Biochemist: The site on desulfoferrodoxin mixes greasy side chains with charged ones and exposed backbone. How does a nanobody cover the hydrocarbon while satisfying the polar groups?

The target sequence: MPNQLEVYKCTHCGNIVEVLHGGGASLVCCGENMKLMKEGSTDGAMEKHVPVIEKIDGGYKVSVGSVAHPMDENHYIQWIELLAGDQSLTCFLKPGDKPEAVFKTDAEKVTAREYCNLHGHWKAEN

The starting nanobody, numbered sequentially along its chain: QVQLVETGGGLVQAGGSLRLSCAASGNIDRIDYMGWYRQAPGKQRELVAAINSKGNTVYADSVQGRFTISRDNAKNAVYLQMNSLTPEDTAVYFCNANVIERDEEDTIHDYWGQGTQVTVSS

Predicted structure:
Amino acid sequence: MPNQLEVYKCTHCGNIVEVLHGGGASLVCCGENMKLMKEGSTDGAMEKHVPVIEKIDGGYKVSVGSVAHPMDENHYIQWIELLAGDQSLTCFLKPGDKPEAVFKTDAEKVTAREYCNLHGHWKAEN
Amino acid sequence: QVQLVETGGGLVQAGGSLRLSCAASGNIDRIDYMGWYRQAPGKQRELVAAINSKGNTVYADSVQGRFTISRDNAKNAVYLQMNSLTPEDTAVYFCNANVIERDEEDTIHDYWGQGTQVTVSS
Repeated sequence: MPNQLEVYKCTHCGNIVEVLHGGGASLVCCGENMKLMKEGSTDGAMEKHVPVIEKIDGGYKVSVGSVAHPMDENHYIQWIELLAGDQSLTCFLKPGDKPEAVFKTDAEKVTAREYCNLHGHWKAEN
Repeated sequence: QVQLVETGGGLVQAGGSLRLSCAASGNIDRIDYMGWYRQAPGKQRELVAAINSKGNTVYADSVQGRFTISRDNAKNAVYLQMNSLTPEDTAVYFCNANVIERDEEDTIHDYWGQGTQVTVSS
């Protein structure tokens, strides 16, 4: 059953959704249940995929990862998300961008998430 | 070369707690992540928790909220506090450290402890 902030992907068309509110029913796309993209559930390299959170003046810089992830047309980080209190802050990325984002927040405890088009969903906490 | 020495494994009843410790020595200035993996008989080794030099943490879903990883950079040590243990947590736990060489390829070297047995009885 879908829960808030879960990310689902259709394995046929590639649609990706993030759940804002779970209504209890399964998510269906292209005639099949969408796949839950759990953080850290793929065999990608941790050093390239686990986001690195750095405190900066007024917020955080998030880099993907401790070894910079490729940002190629066929292999790149699609977005970086910072979960900060009751907010979700998202920075969408394109091939050729640096795999990083800056977020402004007063929150002291944050979770960073990122999605790689080939290696799925990953997270880290400060 | 990095050497890892684990302590703290043992036998515990379900619902109990254990604390694992791992100390790194040798060429320790370049360690990025330290953490714990586990392997139950007949299963693949899986990540339990990892922590980088900035204190950012990752947990497997199965241990989130029950286990806490911490790191003492001055001692080059990592600790795993394991609470609310269940028989499914029974495994050999391996300390891991990785070193990232900042060369053209950003070569990654992983180092492993010998493993410590954790057994959770019902």

Structural biologist: Nothing has been assayed, so all structures and binding effects here are a model's predictions. Initially, CDR1 meets the target's Met46 and Ser66, CDR2 lies along strands carrying Ile53 and Glu125, and CDR3 reaches Glu47 and Val67.

Biochemist: What does Tyr33Phe/Ile108Asn do to the nanobody?

Structural biologist: It scores above the starting design and becomes the parent sequence. In CDR1, Tyr33 rests on the target's Met46, whereas Phe33 also reaches the target's Val50, so dropping the hydroxyl may suit this nonpolar patch. In CDR3, Asn108 leans on the target's Glu47 as isoleucine did. The binder's Ala50, Arg102 and Asp106 lose contacts, and neither mutation can be credited alone.

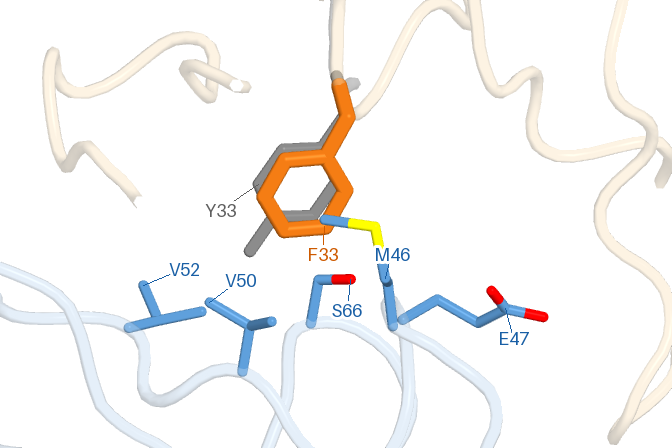
Tyr33Phe near the target's Met46 and Val50, with the old side chain gray, the new one orange and target residues blue. Throughout, dashed lines are the polar contacts of just the one model drawn; the description keeps to bonds found in a majority of the models.

Biochemist: How about Asp32Tyr/Asn56Asp?

Structural biologist: Predicted binding is far weaker, and the nanobody has no reliable placement. In the parent sequence, CDR1's Asp32 hydrogen-bonds to the target's Ser66, while CDR2's Asn56 sits against the target's Ile53 and bonds to its backbone. Tyrosine adds bulk, and aspartate lacks asparagine's hydrogen-bond donor. Either could be responsible.

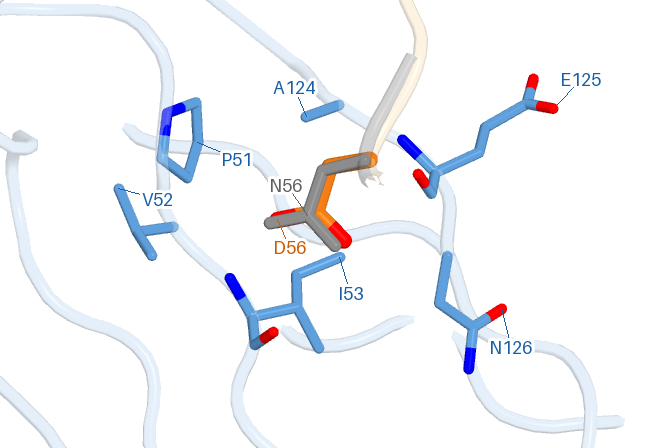
Asn56Asp laid onto the earlier design's pose, near the target's Ile53 and Glu125.

Biochemist: And Thr57Lys?

Structural biologist: This scores above the parent sequence and is carried forward. The CDR2 residue keeps its backbone-to-backbone hydrogen bond with the target's Glu125 and adds a bond to the backbone of the target's Asn126. The binder's Tyr59 also settles against Glu125. A long, positive side chain plausibly suits this acidic end of the target chain.

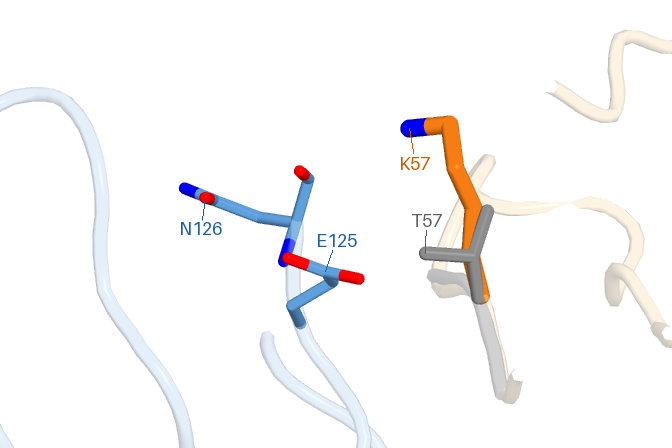
Thr57Lys beside the target's Glu125 and Asn126.

Biochemist: What comes of Phe33Ser/Thr107Asn?

Structural biologist: The pair scores far below the parent sequence. Ser33 gives up the ring's contacts with the target's Met46 and Val50, while CDR3 position 107 has no lasting contact before or after. The nanobody shifts, its Val58 leaving the target's Val50 and Ala124 and its Lys57 releasing Asn126. I suspect the missing ring, though this round doesn't isolate it.

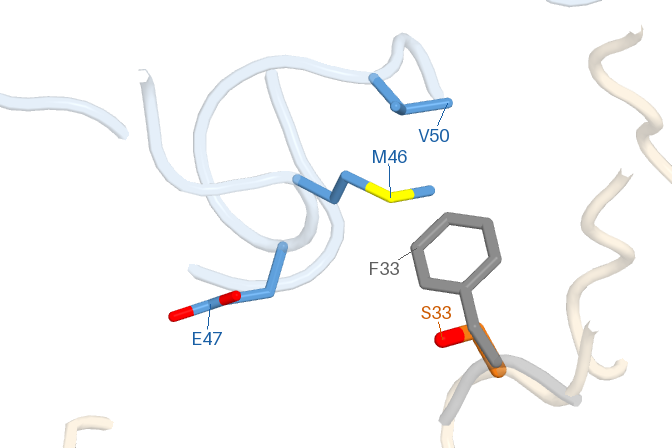
Phe33Ser with the target's Met46, Glu47 and Val50.

Biochemist: Where does Asp32Phe/Asn52Ser land?

Structural biologist: Far below the parent sequence. Phe32 trades the hydrogen bond to the target's Ser66 for contact with Glu47, Ser66 and Val67. In CDR2, Asn52 only grazes the target's Val52, and serine loses even that. The binder's Phe33 and Asn56 gain contacts, but the extra packing apparently cannot replace what the original polar residues provide.

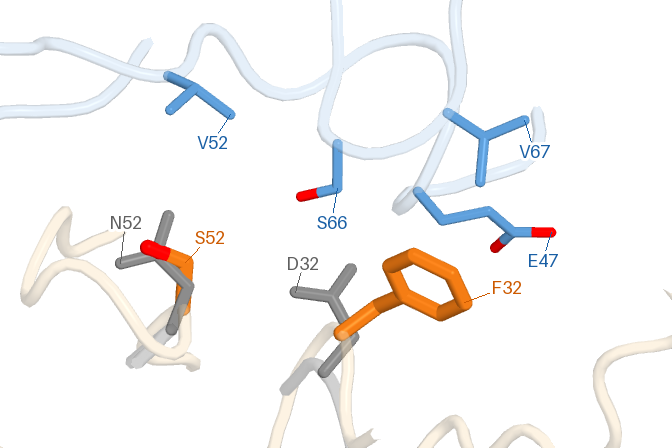
Asp32Phe/Asn52Ser with the target's Glu47, Val52, Ser66 and Val67.

Biochemist: What about Asn52Ile/Thr107Lys?

Structural biologist: Predicted binding is much weaker. Ile52 nestles against the target's Val50 and Val52, and Lys107, like threonine, finds no steady partner. However, the binder's Asp32 loses its bond to Ser66, Phe33 leaves the target's Val50, and Lys57 loses Asn126. Framework Asp61 gains a salt bridge to the target's Lys123 but approaches the like-charged Glu39. Isoleucine may fit locally while displacing its neighbours, although Lys107 could contribute.

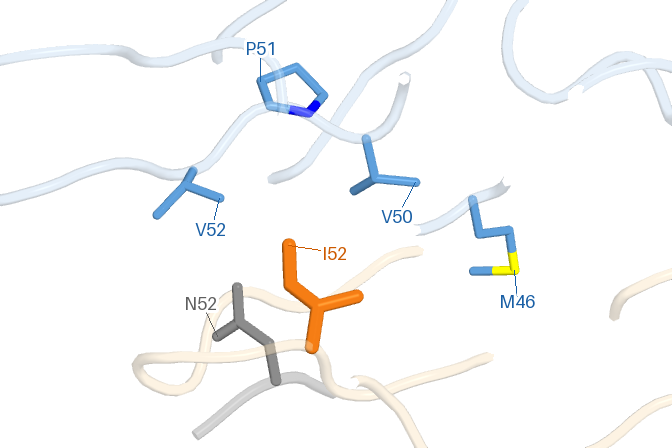
Asn52Ile with the target's Met46, Val50, Pro51 and Val52.

Biochemist: How does Val58Thr/Asn108Gly fare?

Structural biologist: It scores below the parent sequence. CDR2's Val58 lies against the target's Val50 and Ala124. Threonine keeps the first contact but swaps the second for a hydrogen bond to the backbone of the target's Lys123. Gly108 has no side chain to rest on Glu47, and the binder's Lys57 loses its Asn126 bond. Lost packing at either mutated position may outweigh the contacts gained.

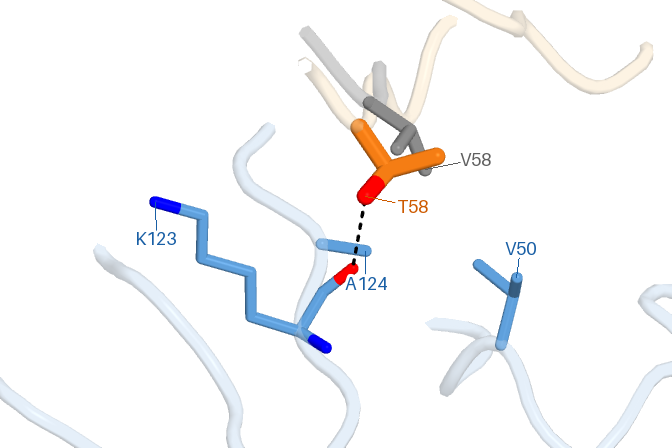
Val58Thr with the target's Val50, Lys123 and Ala124.

Biochemist: And Ala50Val/Asn108Val?

Structural biologist: Predicted binding is stronger, and both mutations join the parent sequence. The binder's CDR2 residue 50 just brushes the target's Met46 as either alanine or valine, and Val108 rests on the target's Glu47 as asparagine did. The contacts therefore don't explain the gain. Valine favors strand conformations and might steady the nanobody, but that is conjecture.

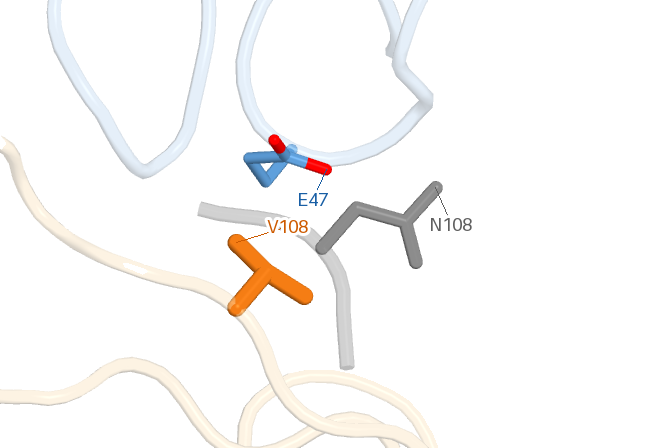
Asn108Val beside the target's Glu47.

Biochemist: What does Asp32Phe do by itself?

Structural biologist: It scores below the parent sequence. The ring again spreads over the target's Glu47, Ser66 and Val67 at the expense of the Ser66 hydrogen bond. The binder's Val50 and Asn98 gain contacts, but its Ile100 and Asp106 leave Val67, and Lys57 loses Asn126. I infer that a small polar group suits this spot, where a ring may crowd out CDR3.

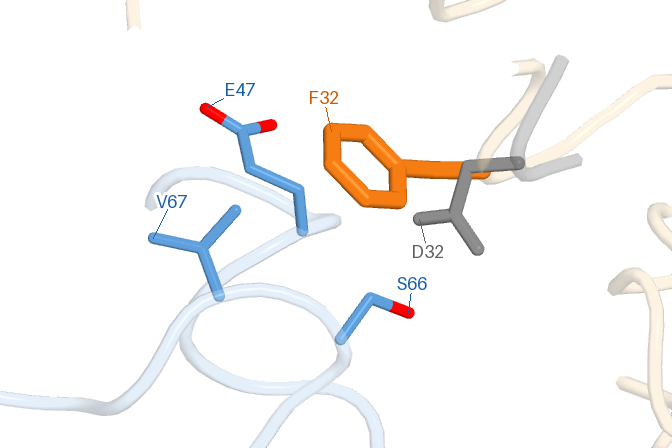
Asp32Phe with the target's Glu47, Ser66 and Val67.

Biochemist: What happens with Lys54Arg?

Structural biologist: Predicted binding is essentially unchanged, so the lysine stays. Both CDR2 side chains lie against the target's Glu54 and form a salt bridge with it, although arginine drops the contact with the target's Val52. Either seems able to supply the positive charge.

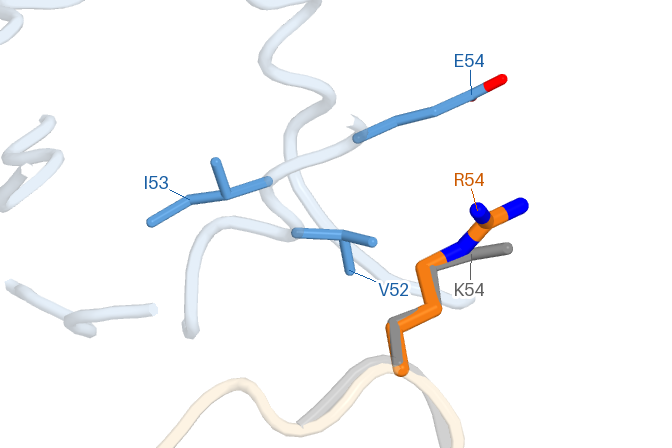
Lys54Arg with the target's Val52, Ile53 and Glu54.

Biochemist: And Asn52Ala?

Structural biologist: That scores below the parent sequence. Only a glancing contact with the target's Val52 is lost directly, but the binder's Lys54 stops packing against Glu54, and its Asn56 leaves Ile53 to bond with the backbone of the target's Pro51. This suggests that Asn52 holds CDR2 in shape for its neighbours.

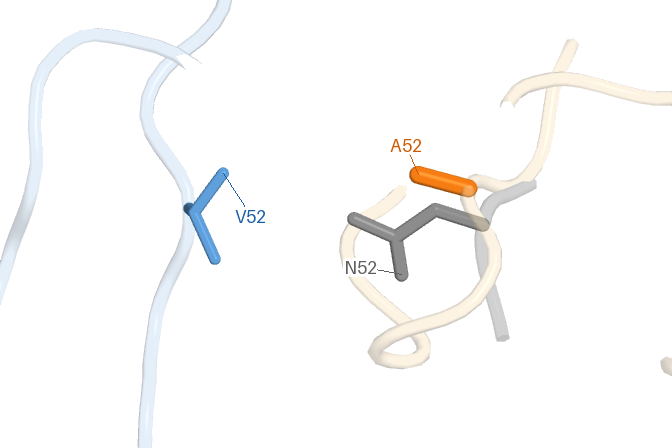
Asn52Ala beside the target's Val52.

Biochemist: How does Val58Ala compare?

Structural biologist: Predicted binding weakens. Valine sits against the target's Val50 and Ala124, whereas alanine merely skims Val50 and Lys123. The binder's Lys54 loses its salt bridge, and its Tyr59 and framework Gln64 both let go of Glu125. Removing two methyl groups seems to loosen the whole stretch.

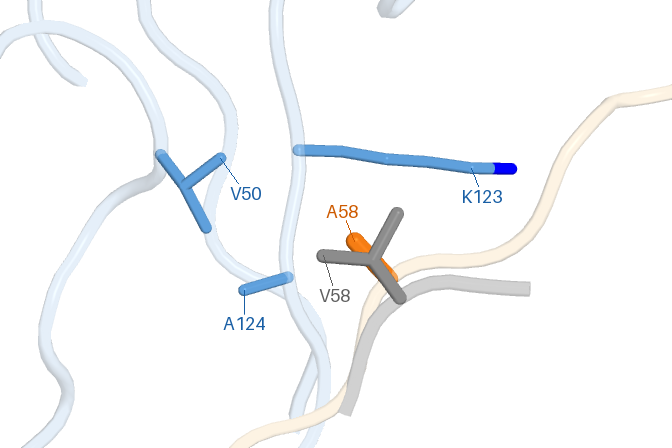
Val58Ala with the target's Val50, Lys123 and Ala124.

Biochemist: What of Val58Met?

Structural biologist: It also scores below the parent sequence. Methionine keeps the target's Val50 and reaches Met46 and Trp122, but gives up Ala124. Threonine and alanine lose that contact too, so the site probably prefers valine's compact, nonpolar shape.

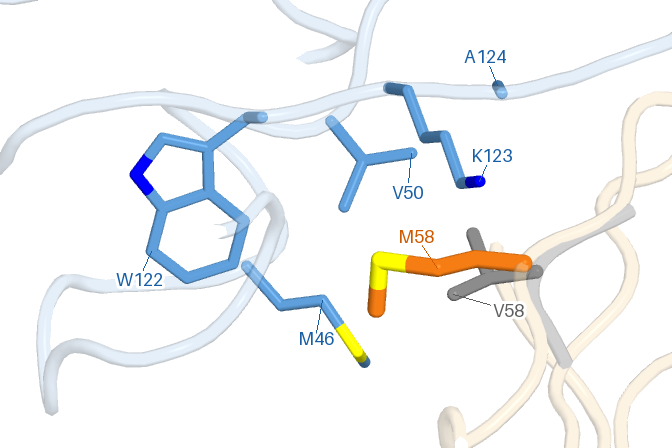
Val58Met with the target's Met46, Val50, Trp122 and Ala124.

Biochemist: What is the outcome of Phe33Trp/Lys57Arg?

Structural biologist: It scores about level with the parent sequence and isn't adopted. Trp33 covers the target's Met46 and Val50 as phenylalanine does. Arg57 retains the backbone bond to Glu125 but loses the one to Asn126. The binder's Asp61 gains contacts with the target's Lys38 and Lys123, while Lys54 loses its salt bridge and Val58 leaves the target's Val50. These changes may cancel.

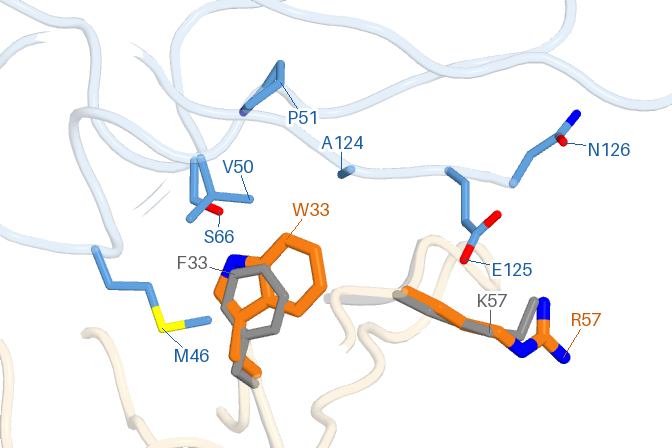
Phe33Trp/Lys57Arg with the target's Met46, Val50, Glu125 and Asn126.

Biochemist: And Ile100Leu?

Structural biologist: Predicted binding hardly moves, and isoleucine remains. This CDR3 residue keeps its contact with the target's Val67 and, as leucine, also touches Glu47. The position appears to accept either branching pattern.

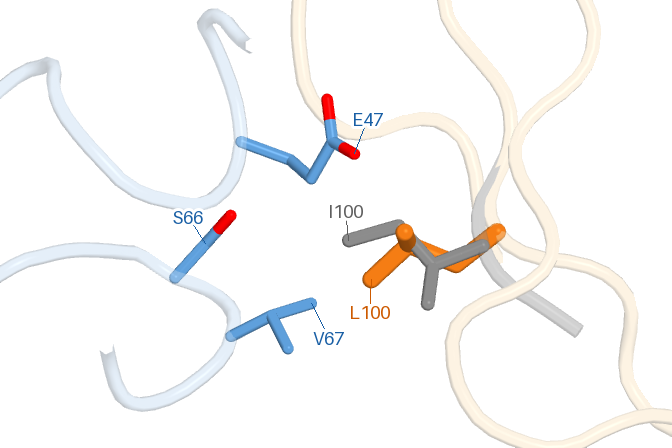
Ile100Leu with the target's Glu47, Ser66 and Val67.

Biochemist: What does Asn52Asp do?

Structural biologist: It scores far below the parent sequence, with no dependable pose from which to read contacts. Aspartate has nearly asparagine's shape, but puts a charge near the target's nonpolar Val52 and removes a hydrogen-bond donor. Since serine, isoleucine and alanine also appear in poorer designs, I infer that both the size and the neutral amide of Asn52 matter.

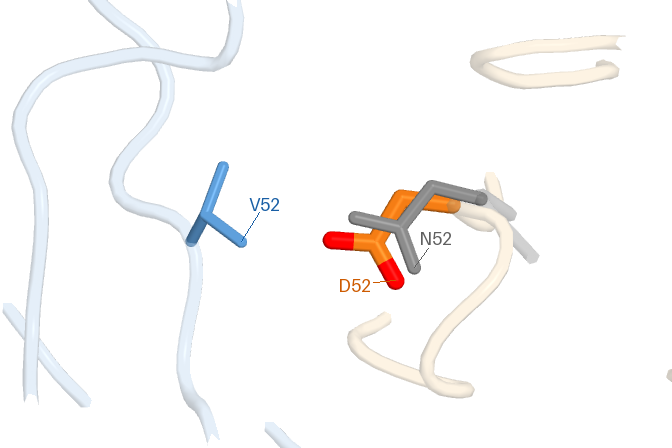
Asn52Asp laid onto the earlier design's pose, beside the target's Val52.

Biochemist: Which design comes out best overall?

Structural biologist: The one carrying Tyr33Phe/Ala50Val/Thr57Lys/Ile108Val relative to the start. Its predicted binding is far stronger, and its interface is modelled with confidence.

Its sequence: QVQLVETGGGLVQAGGSLRLSCAASGNIDRIDFMGWYRQAPGKQRELVAVINSKGNKVYADSVQGRFTISRDNAKNAVYLQMNSLTPEDTAVYFCNANVIERDEEDTVHDYWGQGTQVTVSS

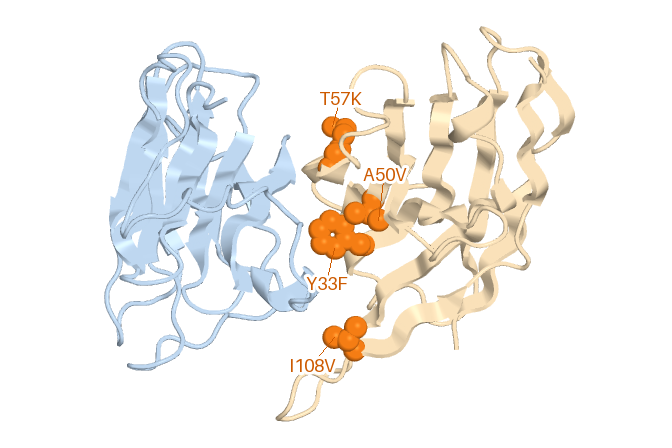
The whole final complex, with the target pale blue, the binder pale orange and side chains that differ from the start as orange spheres.

Biochemist: So what does this target want from a binder?

Structural biologist: The predictions favor a nonpolar centre with well-matched polar edges. That means an aromatic ring at binder position 33 over the target's Met46 and Val50, and a compact valine at 58 against the target's Val50 and Ala124. In CDR3, isoleucine or leucine at 100 suits the target's Val67, and valine at 108 rests on Glu47, though its benefit is not separated from that of the binder's Val50.

At the edges, they favor the binder's Asp32 bonding to Ser66, Asn56 bonding to the Ile53 backbone, a positive residue at 54 facing Glu54, and lysine at 57 beside Glu125 and Asn126. The binder's Asn52 is worth keeping despite its faint contact. They disfavor a ring at 32, a shorter or longer side chain at 58, and especially a negative charge at 52. Designs that strip the ring from 33 or put an acid at 56 also score poorly, though each carries a second mutation. Extra packing is best avoided where it costs the hydrogen bonds around it.